Fitting a helical minibinder to an ABM domain

A glutamate in a loop of the target, an ABM domain-containing protein, lies against a methionine, an arginine and a phenylalanine of the starting 77-residue minibinder. Every structure and binding verdict here is a prediction drawn from modelling, with nothing measured.

Target: MKELPAFCSIHPYFRVKPERMDSFSQLMTDFVERTQNEEGVIFYGFTCHGNEVLCREAYINAHALLHHLDNVADLLDEASKIAELTRLEIHGSEADITHLREPLAKWQPDFYTFKLGFIH

Starting binder: SKKEIKRLKKRLKRLRKKLRKQKKKMRKAFKKVQATGGEDAADYAEFKKAGRVFNKTNIKEIKVRRQLEAAERALAQ

The predicted pose of the binder on its target:
Amino acid sequence: MKELPAFCSIHPYFRVKPERMDSFSQLMTDFVERTQNEEGVIFYGFTCHGNEVLCREAYINAHALLHHLDNVADLLDEASKIAELTRLEIHGSEADITHLREPLAKWQPDFYTFKLGFIH
Amino acid sequence: SKKEIKRLKKRLKRLRKKLRKQKKKMRKAFKKVQATGGEDAADYAEFKKAGRVFNKTNIKEIKVRRQLEAAERALAQ
Repeated sequence: MKELPAFCSIHPYFRVKPERMDSFSQLMTDFVERTQNEEGVIFYGFTCHGNEVLCREAYINAHALLHHLDNVADLLDEASKIAELTRLEIHGSEADITHLREPLAKWQPDFYTFKLGFIH
Repeated sequence: SKKEIKRLKKRLKRLRKKLRKQKKKMRKAFKKVQATGGEDAADYAEFKKAGRVFNKTNIKEIKVRRQLEAAERALAQ
């Protein structure tokens, strides 16, 4: 039986103060440039609906995700001044989520454990 | 200025050489973490250290690249 590809993803939802959208757009550029050369990042990108912004991002395991959060910690602090984190989802295997539960607890994420699927 | 552009290009070249070396070290450490599923504390600590070293140089490279781009735009005007 072929093993399923292991990865995890993190889905932050931001509500940006409307008057700060230009500033947040610069932060999005900063986030992308910081992340582009990380080990273990699979995809990374922002999508917007007005002043509501979602970052779609995936990592080959929990340790790559934690490395990313350390890499962008200063940018996350800056983002918190001009946007509200309205929801945080973490999707992954039980093993990856186990590694993420304590380090991410301060953001009160909703955890979704992988049950069934595939990646091509 | 042309002098500033030359200085920034030289610094950028040195930073990129350093980044290539640090990325190789970070990748090697990451493979060890993958091999143990993150269960070896020493391997994980090595990866974190190599990653922080890479991240610091990466930030500098981004800053210098942006300074170079701005200087090139100013000269072109």

That glutamate is target E39, and it faces the binder's first helix. Each candidate is built from, and compared with, the best design so far, called the template.

What is the call on V33L with N55R: keep, cut or indifferent? Keep; predicted binding improves, making this the template. On helix 2, R55 touches target N71 as the asparagine did and adds a salt bridge to target D74, which may outweigh its closeness to positive target R34. On helix 1, L33 inherits valine's contact with target H63. Neither substitution can be credited alone.

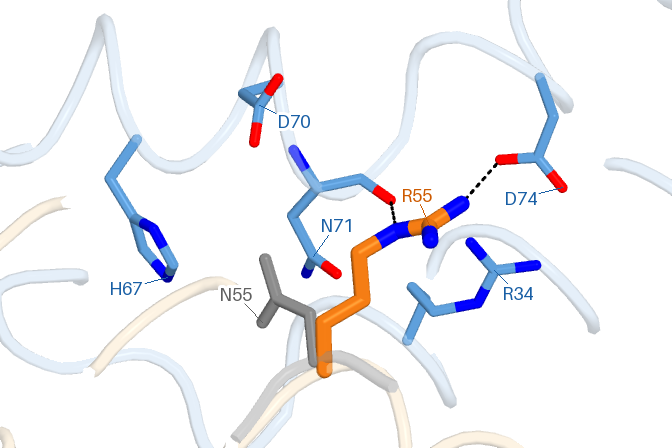
N55R near target R34, H67, D70, N71 and D74, with the old side chain gray, the new orange and the target's residues blue. In every panel, a dashed line is a polar contact in that particular model; the description keeps to bonds found in a majority of the models.

Agree or disagree: F54V makes a better binder? Agree; predicted binding is far better, and the substitution is carried forward. Valine on helix 2 only grazes target N37, where phenylalanine rested, but binder K23 gains a hydrogen bond to N37 and binder M26 reaches target E38. In this setting, a smaller side chain may let helix 1 settle against the target's loop.

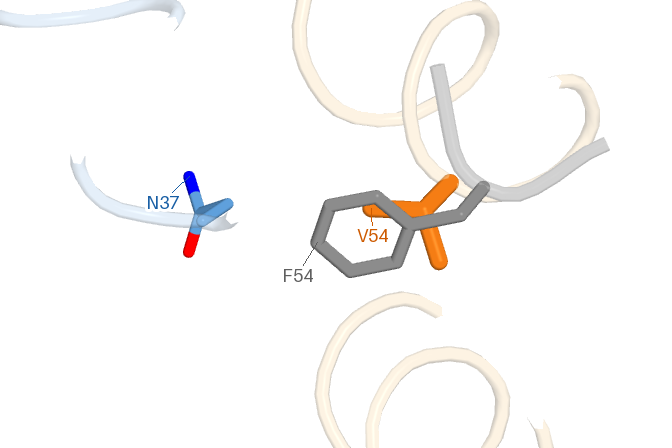
F54V beside target N37.

True or false: N58L strengthens binding? False; predicted binding is far weaker. This helix 2 asparagine hydrogen-bonds to target N37 and the backbone of target E33 and R34. Leucine still touches R34 and N37 but cannot form those bonds, which probably explains the loss.

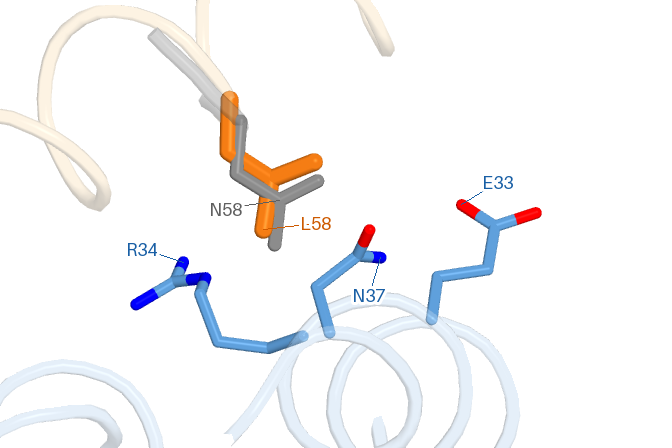
N58L with target E33, R34 and N37.

Keep, cut or indifferent on Y44E, F47W and R65Y together? Cut; modelled binding is far worse, with no reliable placement of the binder. In the template, these helix 2 residues meet target H63, H67 and E33, respectively. Tyrosine cannot replace R65's salt bridge, and tryptophan may crowd H67, but the blame cannot be divided.

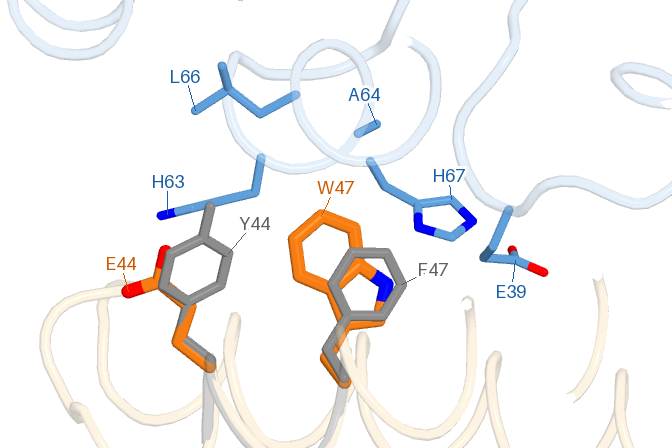
F47W and Y44E, overlaid on the template's pose, near target E39, H63, A64, L66 and H67.

The claim is that G51N with I62H beats the template: agree or disagree? Disagree; the pair is predicted to bind far worse, and its position on the target is uncertain. On the template's helix 2, G51 skims target H67 and I62 leans on target E33. Asparagine may need more room than glycine leaves, and histidine may fit less snugly than isoleucine.

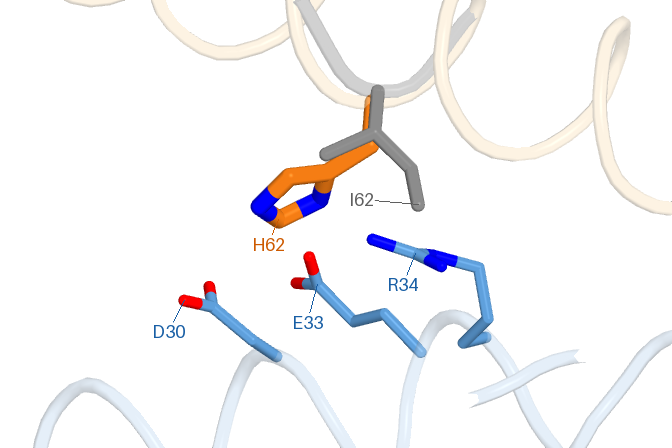
I62H, overlaid on the template's pose, near target D30, E33 and R34.

True or false: Q34E tightens binding? False; computed binding is essentially unchanged, so the template stays. Glutamine and glutamate alike only brush target I60 and N61 from helix 1, apparently leaving the new charge little to act on.

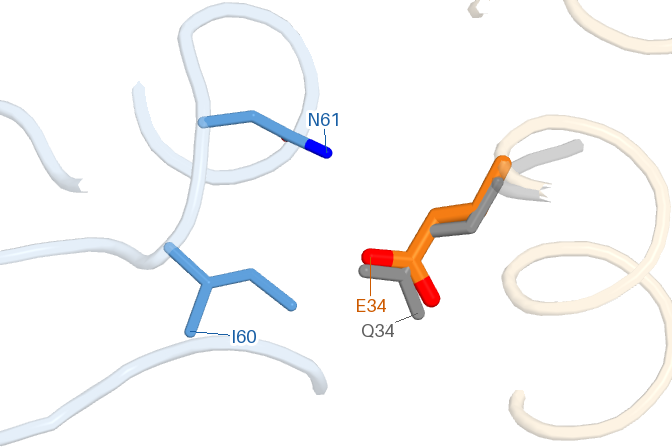
Q34E beside target I60 and N61.

What is the call on L19S, K23N and R65H? Cut; predicted binding falls sharply, and no dependable complex emerges. In the template, L19 on helix 1 hardly reaches target N37, while K23 hydrogen-bonds to it and R65 pairs with target E33. Asparagine's shorter reach and histidine's usual lack of charge could both contribute.

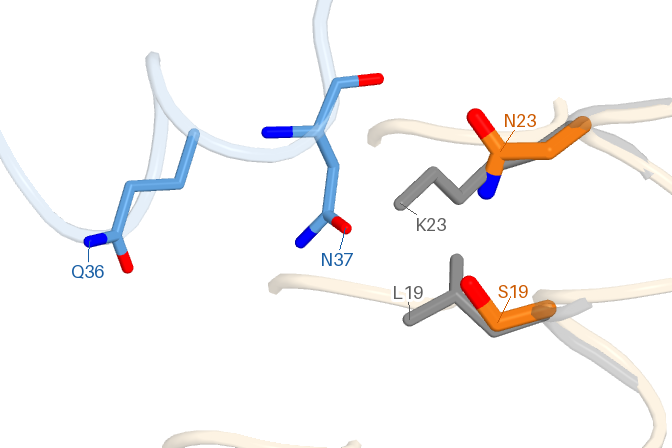
K23N and L19S, overlaid on the template's pose, near target Q36 and N37.

Agree or disagree: the K23Q candidate is the better binder? Disagree; it is predicted to bind worse. Glutamine keeps the hydrogen bond to target N37 and adds another to its backbone. However, binder M26 trades target E38 for H67, and binder N58 loses its bond to the backbone of target E33. These shifts, or the missing positive charge, may outweigh the local gain.

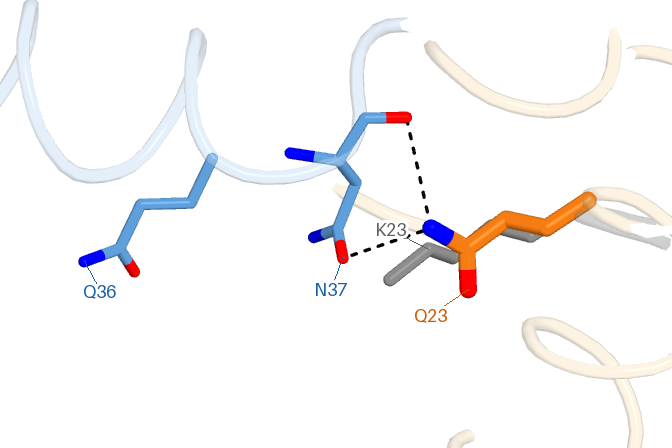
K23Q with target Q36 and N37.

True or false: L33F with F47H strengthens binding? False; predicted binding is much weaker, with no trustworthy arrangement of the complex. The template's L33 and F47 cover target H63 and H67. A bulkier residue at the first position or a more polar ring at the second may spoil that fit.

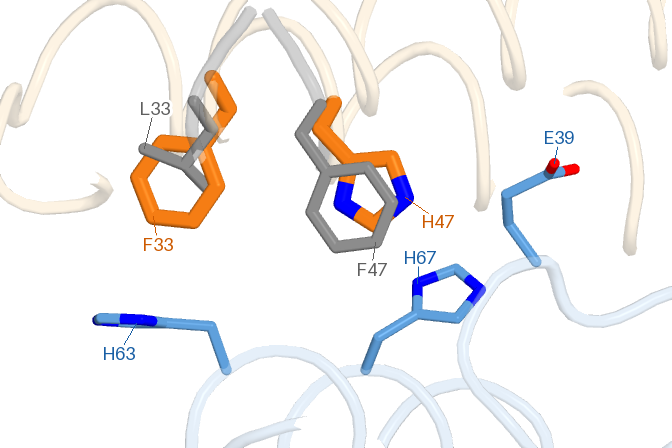
F47H and L33F near target E39, H63 and H67.

Keep, cut or indifferent on E39Q, F47A and R55Q? Cut; modelled binding worsens greatly. A47 no longer reaches target H67, and Q55 holds target N71 but gives up the salt bridge to D74. Binder F30 also slips away from target G40, I60 and N61. Position 39, in the binder's loop, stays at the fringe of target H99, so the other substitutions look more responsible.

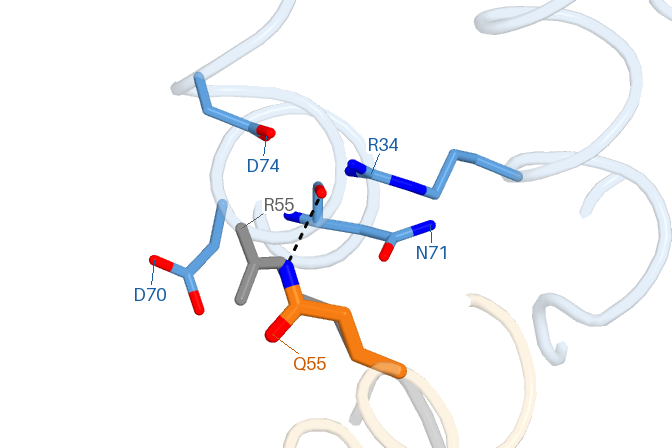
R55Q with target R34, D70, N71 and D74.

The claim is that Q34E, E39D and R55F improve on the template: agree or disagree? Disagree; predicted binding is far worse. Binder positions 34 and 39 remain peripheral, while F55 rests against target R34 and abandons N71 and D74. Losing arginine's polar contacts is the likeliest cause.

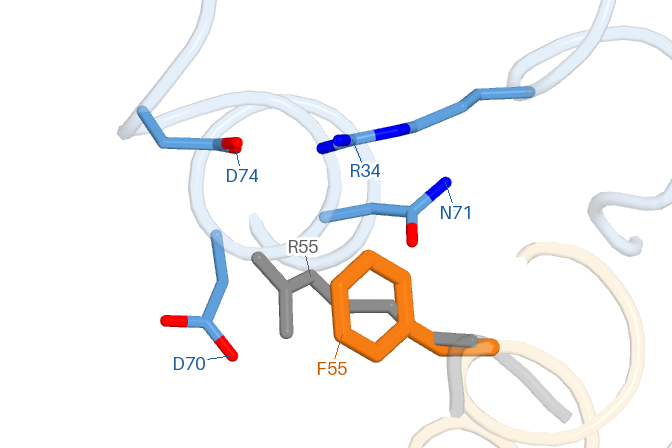
R55F with target R34, D70, N71 and D74.

True or false: Q34S with R66N strengthens binding? False; computed binding weakens. Serine gains a hydrogen bond to target N61, but on helix 2 the short, neutral N66 loses arginine's salt bridges to target D30 and E33. The new bond seems too little to compensate.

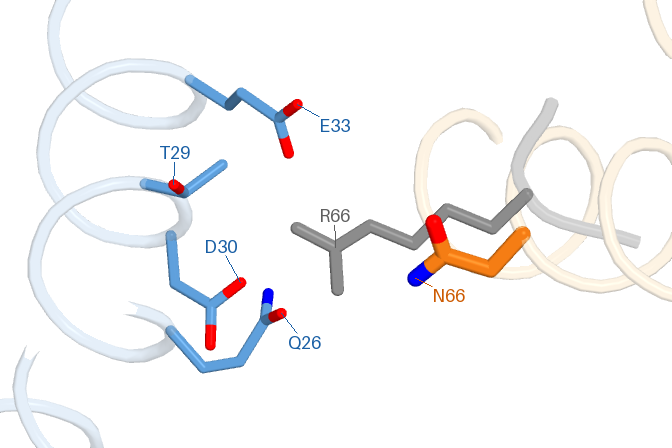
R66N near target Q26, T29, D30 and E33.

What is the call on the binder's E39D alone? Indifferent; predicted binding is flat, and the template stands. Either acid makes only glancing contact with target H99. Binder N58 loses its bond to the backbone of target E33, suggesting that this particular bond is dispensable.

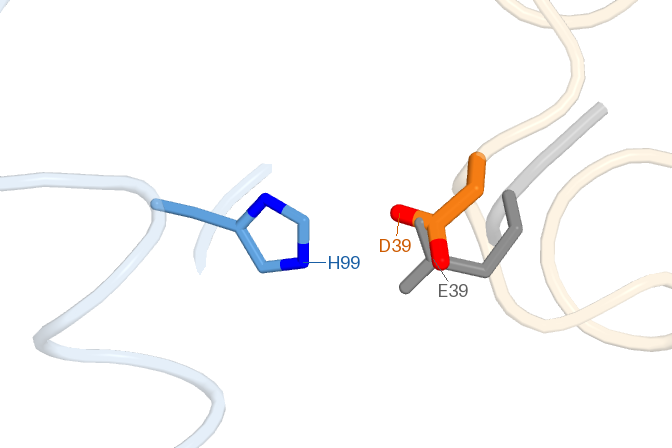
Binder E39D beside target H99.

Agree or disagree: K23L, A45K and I59S make a better binder? Disagree; predicted binding is far worse, and the binder cannot be placed with confidence. Leucine cannot hydrogen-bond to target N37 as K23 does, and serine offers less surface than I59 on helix 2 presents to target R34. The template's A45 has no lasting target contact, though a lysine there could still matter.

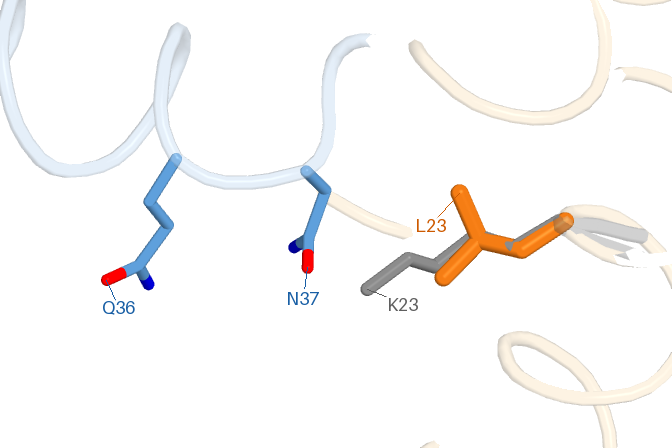
K23L, overlaid on the template's pose, near target Q36 and N37.

True or false: Q34E with V53A strengthens binding? False; predicted binding is about equal, and neither is kept. Binder position 34 still just skirts target I60 and N61, and position 53 on helix 2 makes no consistent target contact with either side chain.

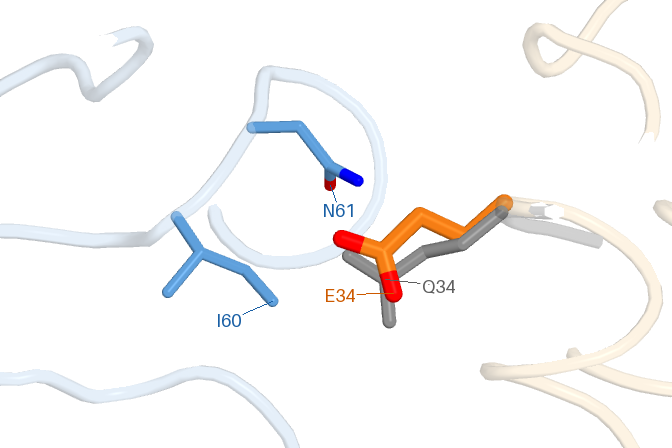
Q34E near target I60 and N61.

Keep, cut or indifferent on F30I, Q34E and V54F? Keep; predicted binding improves, and this becomes the template. On helix 1, I30 retains target A64 and gains H63, giving up phenylalanine's contacts with E39, G40, I60 and N61. Binder E34 now lies against target N61 and hydrogen-bonds to H63, despite the nearby negative D96. The restored F54 spans target N37, E38 and H67, while binder K23 exchanges its bond to N37 for contact with target E39. Since Q34E alone is neutral and F54 earlier loses to valine, the smaller residue at 30 may allow a shifted fit that suits both, though no candidate isolates it.

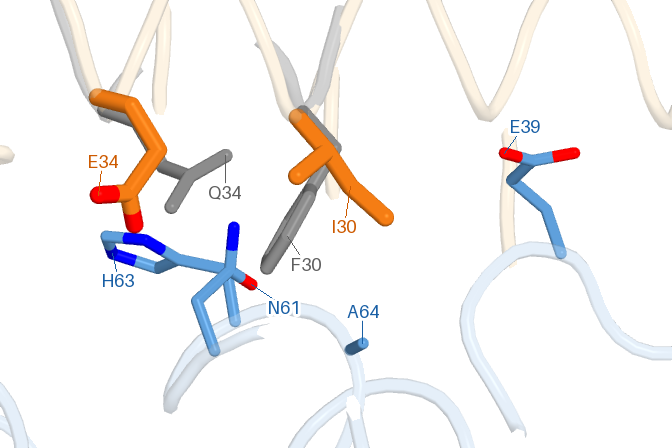
F30I and Q34E near target E39, N61, H63 and A64, with the old binder overlaid on the new pose.

This last candidate is the best overall, with a confidently modelled interface and far better predicted binding than the start. It carries F30I, V33L, Q34E and N55R, with position 54 back at phenylalanine.

Final binder: SKKEIKRLKKRLKRLRKKLRKQKKKMRKAIKKLEATGGEDAADYAEFKKAGRVFRKTNIKEIKVRRQLEAAERALAQ

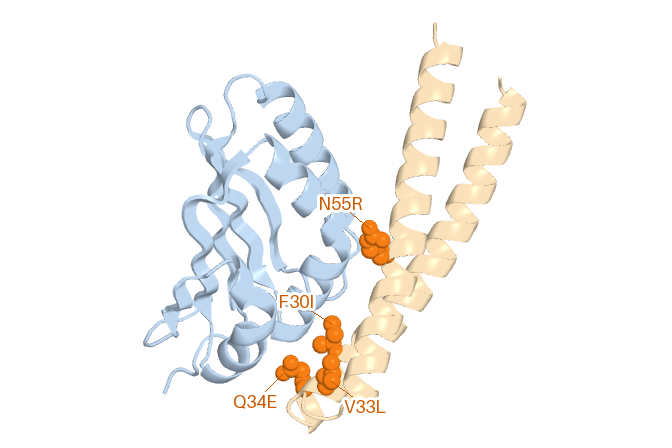
The final complex, with the target pale blue, the binder pale orange and side chains that differ from the start as orange spheres.

What does this target want from a binder? The predictions favor long, positive side chains facing its acids: binder R27 at target E39, K48 at D70, R55 at D74, R65 at E33, and R66 at D30 and E33. They favor nonpolar cover for target H63, A64 and H67, supplied by binder M26, I30, L33 and F47, with binder I59 and I62 against target R34 and E33. At binder position 58, they prefer an asparagine that can hydrogen-bond to target N37 and the nearby backbone.

Binder positions 30, 34 and 54 are best chosen together, with isoleucine, glutamate and phenylalanine the favored combination, while the modest changes E39D and V53A appear to matter little. The predictions argue against leucine at 58, glutamine at 23, and combinations that replace F47, put polar residues at 59 or 62, or remove the arginines at 55, 65 or 66.